# Minibinder design review: a Caldiarchaeum subterraneum signal-transduction protein

The target was a signal-transduction protein from Caldiarchaeum subterraneum, or possibly one domain of it.

Target sequence: MYYVGLLGVKVSEIMSRRVVTAKGDEKLSDIAEKMIQSKVSSVVVVSDGKVAGIVTEKDFVKFFALRVDYDSKISDYMTREVIVVREDASLNEAKNIMVSNNIRHLPVVDRNNNLVGMITVRDIVESVETLV

Starting minibinder: DDDDLEEAFEYFEKKYEELLEEAEKAGKELEKNPDNPKLKKIFYKIVIKIIQLAFVLSFKGLFDDDFDDDDDDDDDDFFDDQ

Here is the predicted structure of the unmutated complex.
Amino acid sequence: MYYVGLLGVKVSEIMSRRVVTAKGDEKLSDIAEKMIQSKVSSVVVVSDGKVAGIVTEKDFVKFFALRVDYDSKISDYMTREVIVVREDASLNEAKNIMVSNNIRHLPVVDRNNNLVGMITVRDIVESVETLV
Amino acid sequence: DDDDLEEAFEYFEKKYEELLEEAEKAGKELEKNPDNPKLKKIFYKIVIKIIQLAFVLSFKGLFDDDFDDDDDDDDDDFFDDQ
């Protein structure tokens, strides 16, 4: 039985399980370096295994424009209301969340709200490229 | 790198238009012989690719900077009275 492309594909099948994370007391400068070295465009801030915040490359453009002190703690500048997706959600649900909220990165959580992965627009596009 | 995704979207848009033309041709052949299983398989295979490309292309709006205010300045059409 043949399926229509992305029908039934879950976030957990596409997501990256290696998530670059930080603690809230890390400096902005150290997180920027971590992003460069890890080749990621976002970092999830965690506390006790739970998502506490997120910071993206876009945020660092704002920090630069506003002349934010790079020795500041990430907890002072991170986005705290983090939009997430469940690992058992469909790719279509993840797409709708990203488009509706104008975001390109979604932390992935399990049933207990523990961070288990990250899914990005690039991950989804690459998964379709391999099917076509 | 967002530039690679923009190039991918341009490629997908071209493929999408090509597949629409292929679907029209395959659909006409299927209409002539609707019980032919090979024609059904060809047609549905094309439709599935179209659906996959449409899904990917739905992300394109995340990379558009200017989706609400520059329409008033369609200056490439401006005063082309010819």

All structures and binding effects described here were computed, and none has been tested by experiment.

## The amino terminus and the two helices

The first step, Asp2→Asn in the binder's first helix, was scored against the starting design, and its predicted binding was judged worse. The mutation removed a negative charge, but neither version settled into a reliable pose, so no contact could explain the result. The starting design remained the current lead.

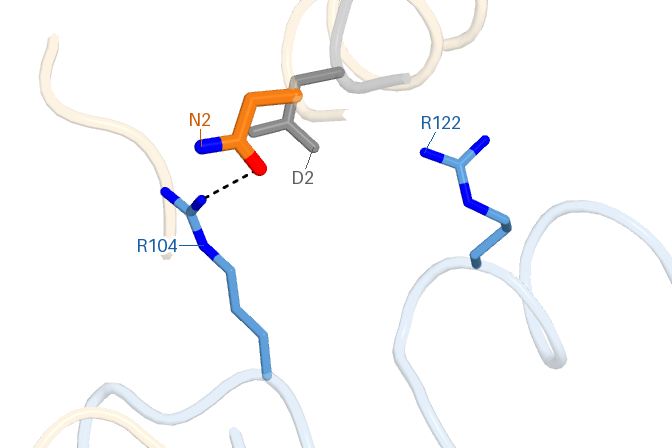
Asp2→Asn near target Arg104 and Arg122, with the old side chain in gray, the new one in orange and target residues in blue. Dashes in these pictures mark polar contacts in a single prediction; the discussion ignores those that don't recur across predictions.

Swapped into the current lead, Phe9→Tyr/Gln52→Met/Ser58→Gly impaired predicted binding. The binder's placement was again uncertain before and after. Glycine tends to weaken helices and could have unsettled helix 2, but the three effects could not be separated. None was kept.

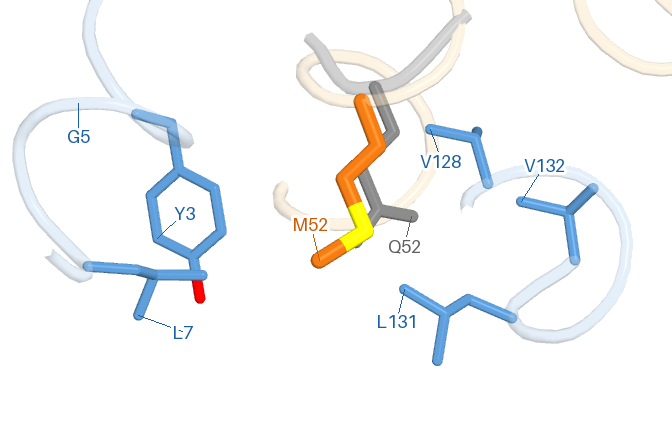
Gln52→Met with target Tyr3, Leu7, Val128, Leu131 and Val132.

With Ile48→Glu in helix 2, the predicted affinity was higher than the current lead's. The binder now had a credible pose, in which Glu48 brushed target Val4 and Gly5. Such light contact hardly explained the gain, although removing an exposed hydrophobic side chain may have disfavored competing placements. This variant became the current lead.

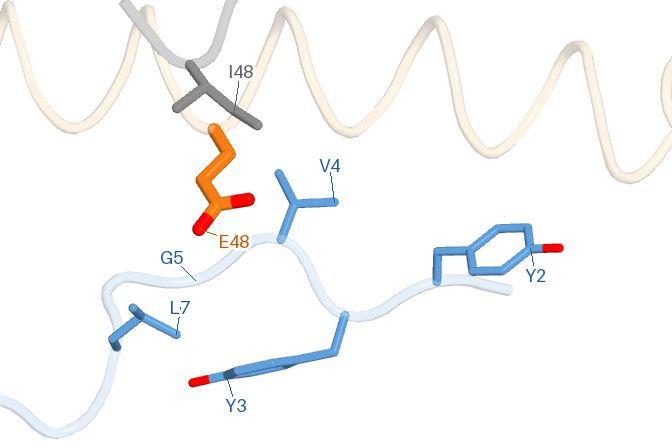
Ile48→Glu with target Tyr2, Tyr3, Val4 and Gly5.

## The end of helix 2 and the acidic tail

Phe63→Tyr/Asp80→Val/Asp81→Gln was assessed next, and its modeled binding came out better. At the end of helix 2, Tyr63 lay against target Arg104 and Val121, as the phenylalanine had. In the tail, neither aspartate had held a steady contact. Val80 now grazed target Thr79, while Gln81 packed against target Ile54, Ile83 and Ile103 and hydrogen-bonded to the backbone of Ile83 and His105.

Neutral side chains plausibly suited that hydrophobic patch better than carboxylates. However, the pose also shifted, and no single mutation could be credited. All three were carried forward.

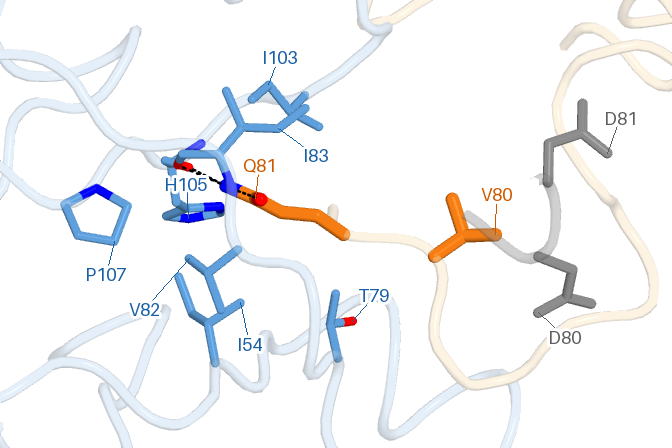
Asp81→Gln and Asp80→Val with target Ile54, Thr79, Ile83, Ile103 and His105, the old binder overlaid on the new pose.

Introducing Asp1→Val/Phe59→Tyr/Phe78→His sharply impaired predicted binding, and the binder lost its defined pose. Asp1 had made a backbone hydrogen bond to target Arg122, and Phe78 had no lasting contact. Phe59 had been nestled among target Lys95, Met98, Val99, Val121 and Ile124. A hydroxyl pushed into that largely nonpolar pocket was the likeliest cause, though it was not tested alone. The set was dropped.

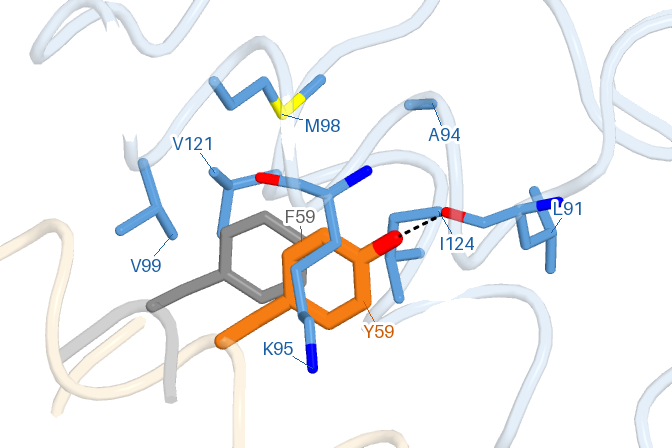
Phe59→Tyr with target Lys95, Met98, Val99, Val121 and Ile124.

The expected affinity of Phe59→Leu/Asp65→Ser/Gln82→Tyr was about the same as the current lead's. In a shifted pose, Leu59 still reached target Lys95, Val121 and Ile124 but no longer Met98 or Val99. Position 65 stayed clear of the target. Tyr82 gave up the glutamine's hydrogen bond to target Lys58, instead packing on target Ile54 and Ile103 and hydrogen-bonding to the backbone at Ile83, Arg104 and His105. Gains in the tail may have offset a less completely filled pocket, or both effects may have been small. The current lead stood.

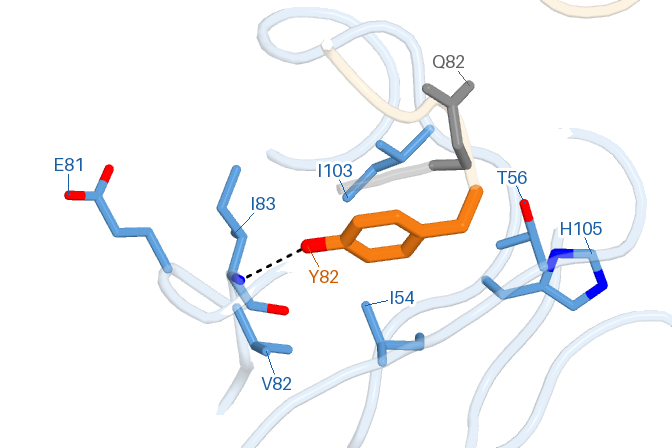
Gln82→Tyr with target Ile54, Ile83, Ile103 and His105.

Asp69→Pro/Val80→Ala was compared with the current lead, and its predicted binding was judged equivalent. Neither residue at position 69 engaged the target, and Ala80 lost the valine's faint contact with target Thr79 as the pose moved. That contact apparently mattered little. Neither mutation was retained.

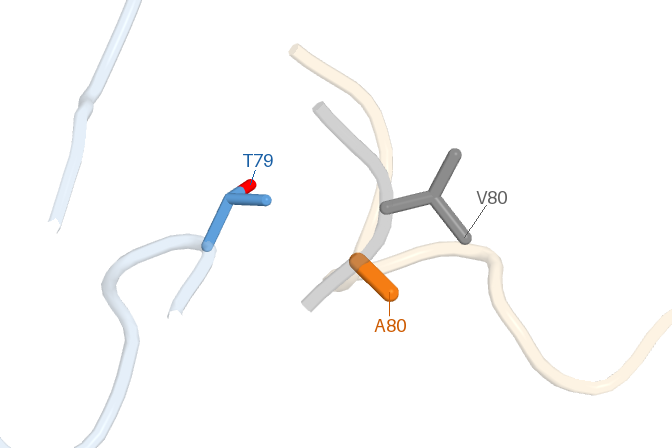
Val80→Ala with target Thr79.

Placed in the tail, Asp76→Phe left predicted binding essentially unaltered. The aspartate had no stable partner, and the ring only skimmed target Lys62 in a shifted pose. With so little surface buried, the added hydrophobicity probably had little to offer. It was not adopted.

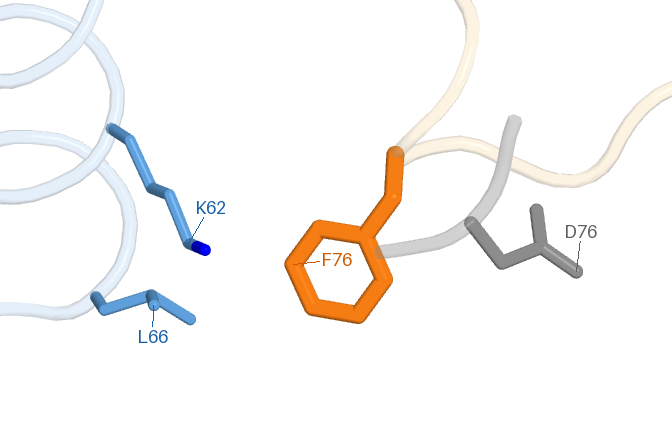
Asp76→Phe with target Lys62 and Leu66, the old binder overlaid on the new pose.

## Helix 1 and the adjoining face of helix 2

For Leu5→Met, the computed affinity was higher than that of the current lead. Leucine had rested on target Arg122 and Val125. Methionine kept both and also reached target Val121, with some movement of the pose. Its longer, unbranched side chain seemed to follow this stretch of target helix more closely while remaining nonpolar. Met5 joined the current lead.

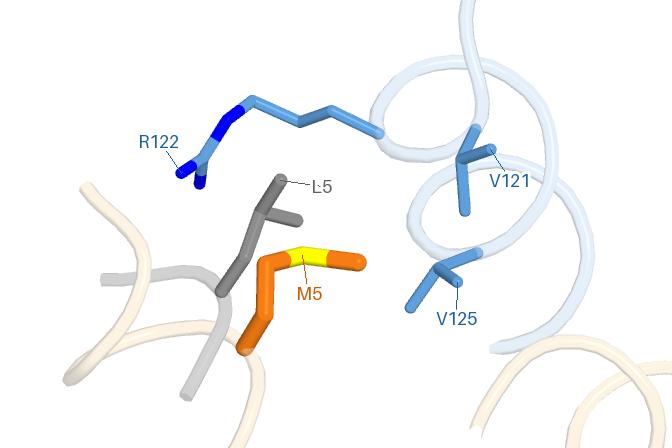
Leu5→Met with target Val121, Arg122 and Val125.

The next step, Asp2→Gln/Phe55→Ser/Phe79→Asp, was rated worse in predicted binding. Asp2 had formed a salt bridge with target Arg104, which the neutral glutamine merely brushed. Phe55 had packed against target Leu6, Leu91, Asn92, Lys95 and Ile124, whereas the small serine retained only glancing contacts with Leu6, Asn92 and Lys95.

The pose shifted and the tail picked up contacts: Asp79, unlike the phenylalanine before it, lay on target Ile103, and binder Phe78, Val80 and Gln81 met target Lys58, Thr79 and Ile54, respectively. These apparently did not make up for the missing charge and ring, whose separate costs were unknown. The variant was set aside.

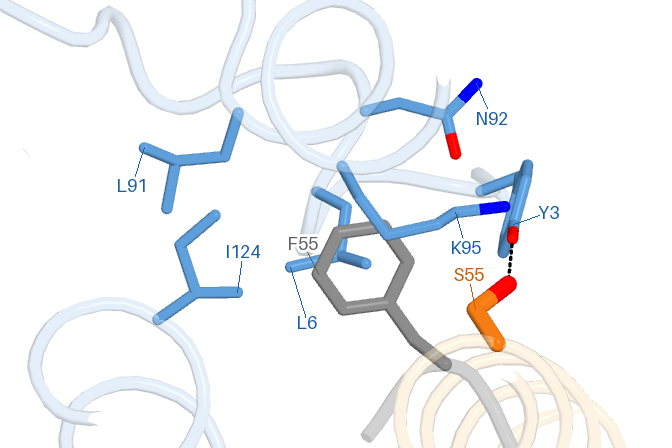
Phe55→Ser with target Leu6, Leu91, Asn92, Lys95 and Ile124.

On its own, Met5→Asp severely weakened predicted binding and left no dependable pose. Methionine had covered target Val121, Arg122 and Val125. Although an arginine was close by, a short, charged side chain could hardly replace packing over the valines. Together with the leucine result, this suggested that position 5 needed nonpolar reach. Met5 stayed.

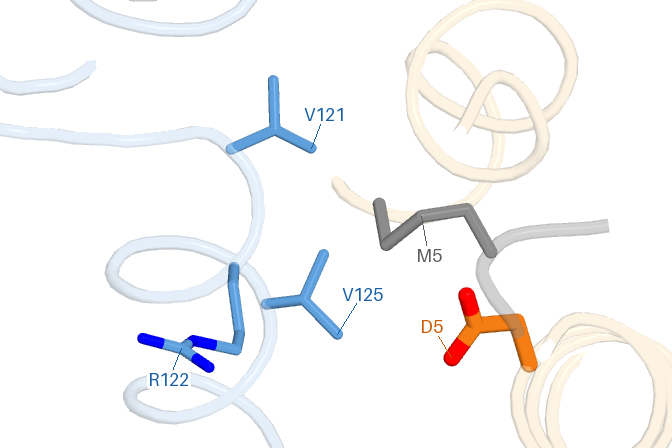
Met5→Asp with target Val121, Arg122 and Val125.

## Along helix 2

The modeled affinity of Gln52→Phe roughly matched the current lead's. Glutamine had lightly touched target Leu6, Val128, Leu131 and Val132. Phenylalanine packed properly against Leu6 and Leu131, and elsewhere binder Leu62 gained packing on target Arg104. The contacts did not explain why this brought no benefit, and the mutation was not kept.

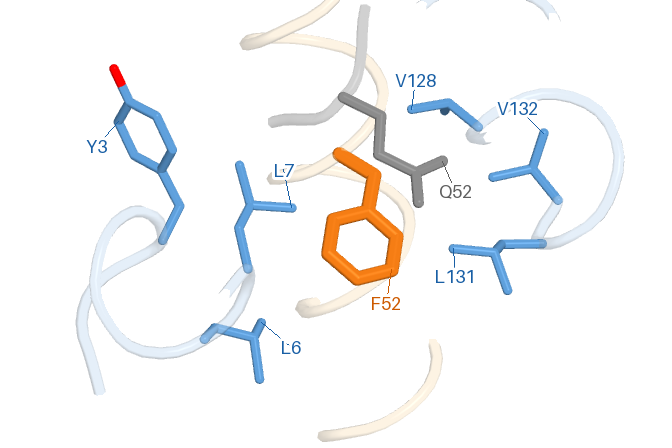
Gln52→Phe with target Leu6, Val128, Leu131 and Val132.

Tyr63→Asn was evaluated, and its predicted binding was judged far worse. The tyrosine had lain against target Arg104 and Val121, and with asparagine the binder could no longer be placed reliably. A ring can cover both an arginine side chain and a neighboring valine, as phenylalanine had also done here, while a short amide probably could not. Tyr63 was retained.

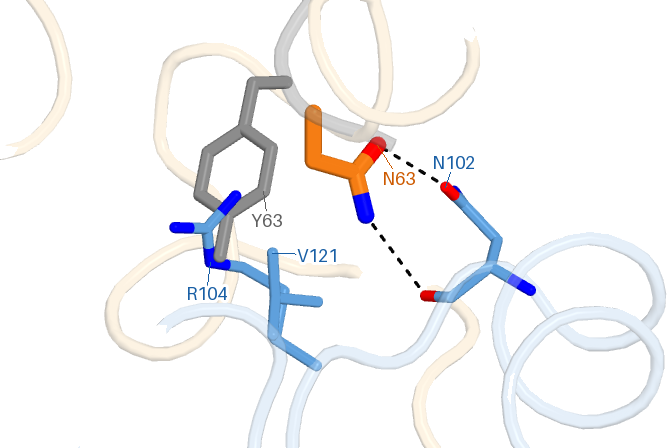
Tyr63→Asn with target Asn102, Arg104 and Val121.

Built into the current lead, Ile51→Met/Leu62→Glu greatly impaired predicted binding, leaving the pose unresolved. Ile51 had no steady contact with the target. Leu62 had packed on target Asn102 and made a backbone hydrogen bond to target Arg104. Putting a charge in place of that leucine was the more obvious suspect, but an effect of Met51 on the binder's own fold could not be excluded. Both were discarded.

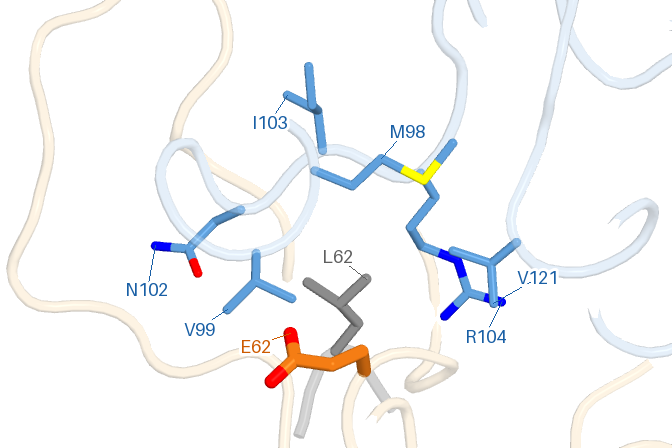
Leu62→Glu with target Met98, Val99, Asn102, Ile103 and Arg104.

With Phe55→Tyr/Phe78→Tyr, the expected affinity was lower than the current lead's. Position 78 remained away from the target. Tyr55 kept the packing on target Leu6, Leu91, Lys95 and Ile124, traded Asn92 for Leu7, and hydrogen-bonded to the backbone of Leu91. That bond may not have repaid the cost of burying a hydroxyl. Like the serine variant, this pointed to a large, nonpolar side chain at position 55, although neither was a single mutation. The current lead was unchanged.

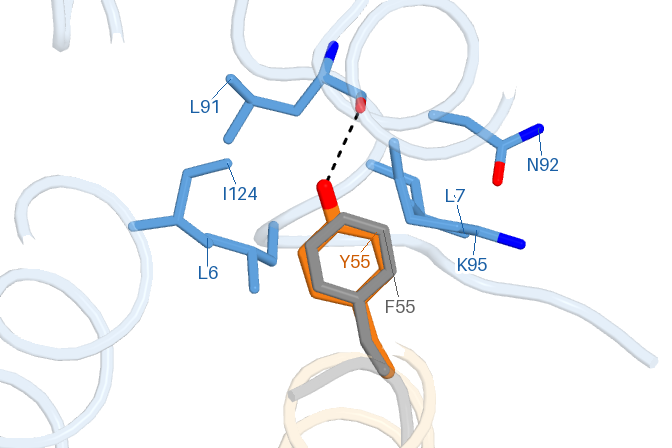
Phe55→Tyr with target Leu6, Leu7, Leu91, Lys95 and Ile124.

Another step at position 63, Tyr63→Gln, was rated far worse in computed binding. As with asparagine, there was no trustworthy pose and thus no clear replacement for the packing on target Arg104 and Val121. A longer amide had not rescued the position, which strengthened the inference that the ring's broad surface mattered. Tyrosine again stayed.

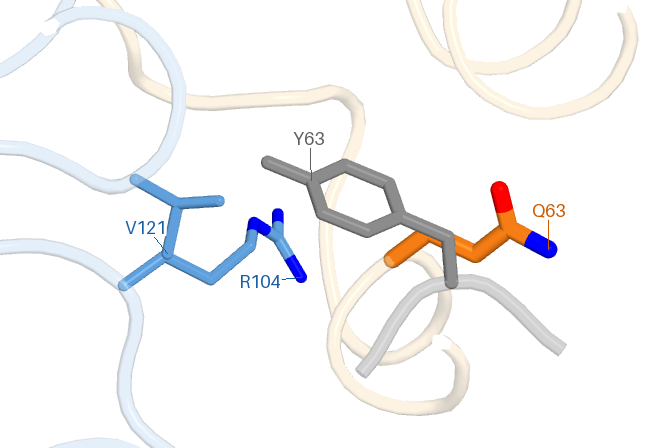
Tyr63→Gln with target Arg104 and Val121.

Swapped into the current lead, Gln52→Leu/Val56→Ala greatly boosted predicted binding. Leu52 replaced the glutamine's loose contacts with packing on target Leu6 and Leu131, and Ala56 sat against target Val128, as valine had. Elsewhere, binder Phe12 gained packing on target Val128, binder Lys49 on target Val132, and binder Leu62 on target Arg104.

Phenylalanine at position 52 had reached the same leucines without benefit, and methionine had appeared in an early variant that fared worse, so hydrophobicity alone seemed insufficient. Leucine may have fitted better, or the smaller alanine may have let both helices settle closer to the target. The pair was never separated, and both entered the current lead.

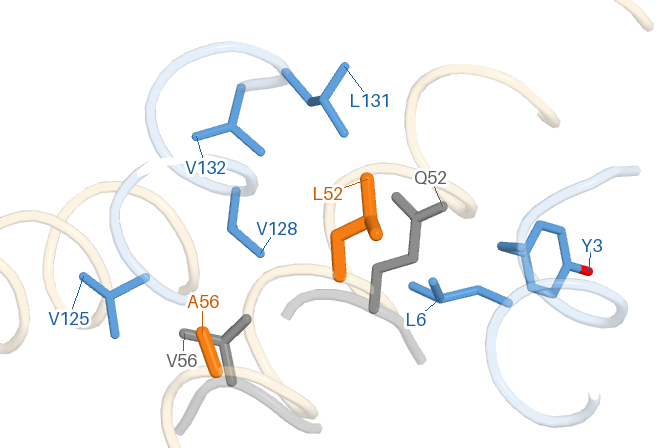
Gln52→Leu and Val56→Ala with target Leu6, Val128, Leu131 and Val132.

## The tail and the flanks of the helices

The predicted affinity of Phe78→Trp was about level with that of the current lead. The larger ring reached target Lys62, where phenylalanine had made no lasting contact, and binder Glu48 gained packing on target Val4. A contact from a presumably mobile tail to a surface lysine was probably worth little. It was not carried forward.

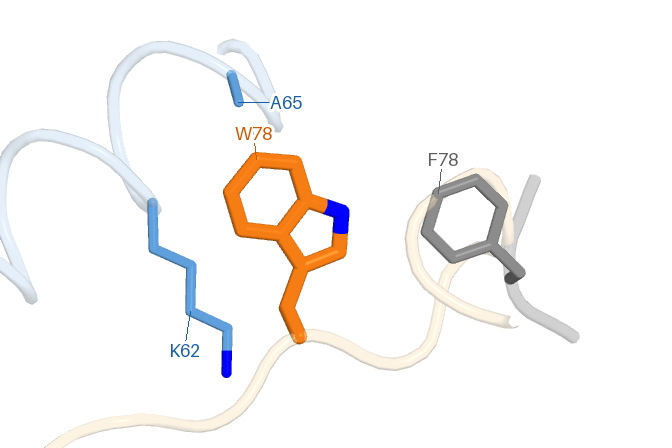
Phe78→Trp with target Lys62 and Ala65, the old binder overlaid on the new pose.

Ala8→Ser/Lys49→Arg was weighed against the current lead, and its modeled binding was judged worse. In helix 1, Ala8 had grazed target Val125 and Glu129, and serine formed a hydrogen bond to Glu129. In helix 2, Lys49 had packed on target Val132, which arginine only just reached. An exposed hydrogen bond competes with water and may not have offset the lost packing or serine's lower helix preference. Neither mutation was kept.

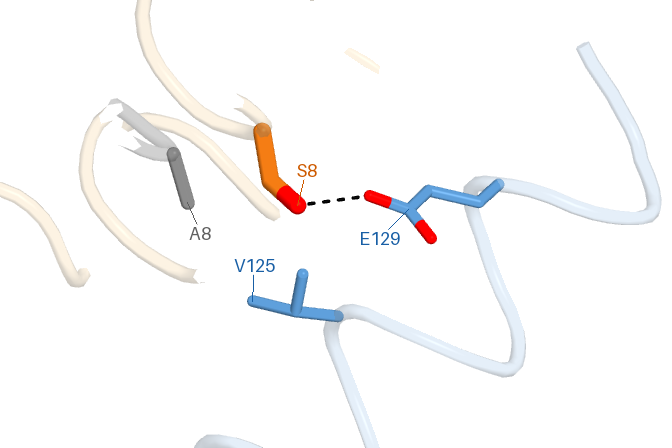
Ala8→Ser with target Val125 and Glu129.

## The whole interface

The best design overall was the one reached with Gln52→Leu/Val56→Ala. It carried Leu5→Met/Ile48→Glu/Gln52→Leu/Val56→Ala/Phe63→Tyr/Asp80→Val/Asp81→Gln, had a confidently modeled interface, and was predicted to bind far better than the starting design.

Final minibinder: DDDDMEEAFEYFEKKYEELLEEAEKAGKELEKNPDNPKLKKIFYKIVEKIILLAFALSFKGLYDDDFDDDDDDDDDDFFVQQ

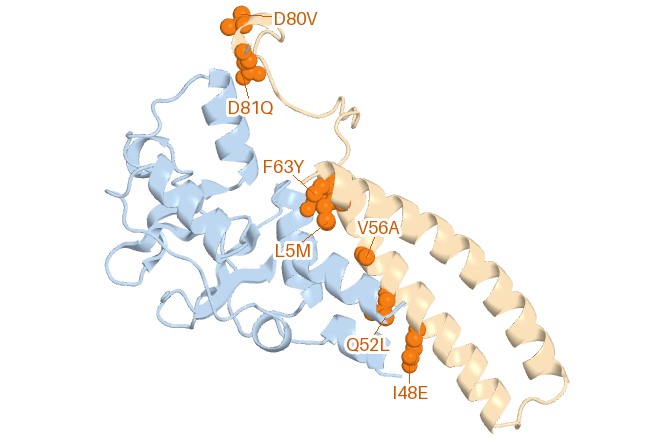
The final complex, with the target in pale blue, the binder in pale orange and side chains that differ from the start as orange spheres.

The predictions favored two binder helices laid across a largely hydrophobic, helical target surface. On helix 2, they favored Phe55 against target Leu91, Lys95 and Ile124, and Phe59 in the adjoining pocket formed with Met98, Val99 and Val121. Leucine at 59 was tolerated alongside other mutations. Binder Leu62 covered target Asn102 and Arg104, and position 63 called for an aromatic ring over target Arg104 and Val121. Leu52 against target Leu6 and Leu131 was favored together with a small Ala56 at target Val128. Binder Lys49 and Leu53 covered target Val132, while Tyr44 and Glu48 met the target's amino terminus.

On helix 1, the models preferred a long, nonpolar Met5 across target Val121, Arg122 and Val125, with binder Phe9 and Phe12 continuing the packing from Val125 toward Val128 and Glu129. An acidic Asp2, paired with target Arg104, appeared worth keeping, and the backbone of Asp1 bonded to target Arg122.

The predictions argued most clearly against aspartate at position 5 and amides at 63. With less certainty, because other mutations came along, they disfavored hydroxyls at 55 or 59 and a charge at 62. Added hydrogen bonds did not reliably help, and large rings in the tail brought no predicted gain. The tail made no steady contact in the final model, so the predictions favored close nonpolar packing by the two helices above all.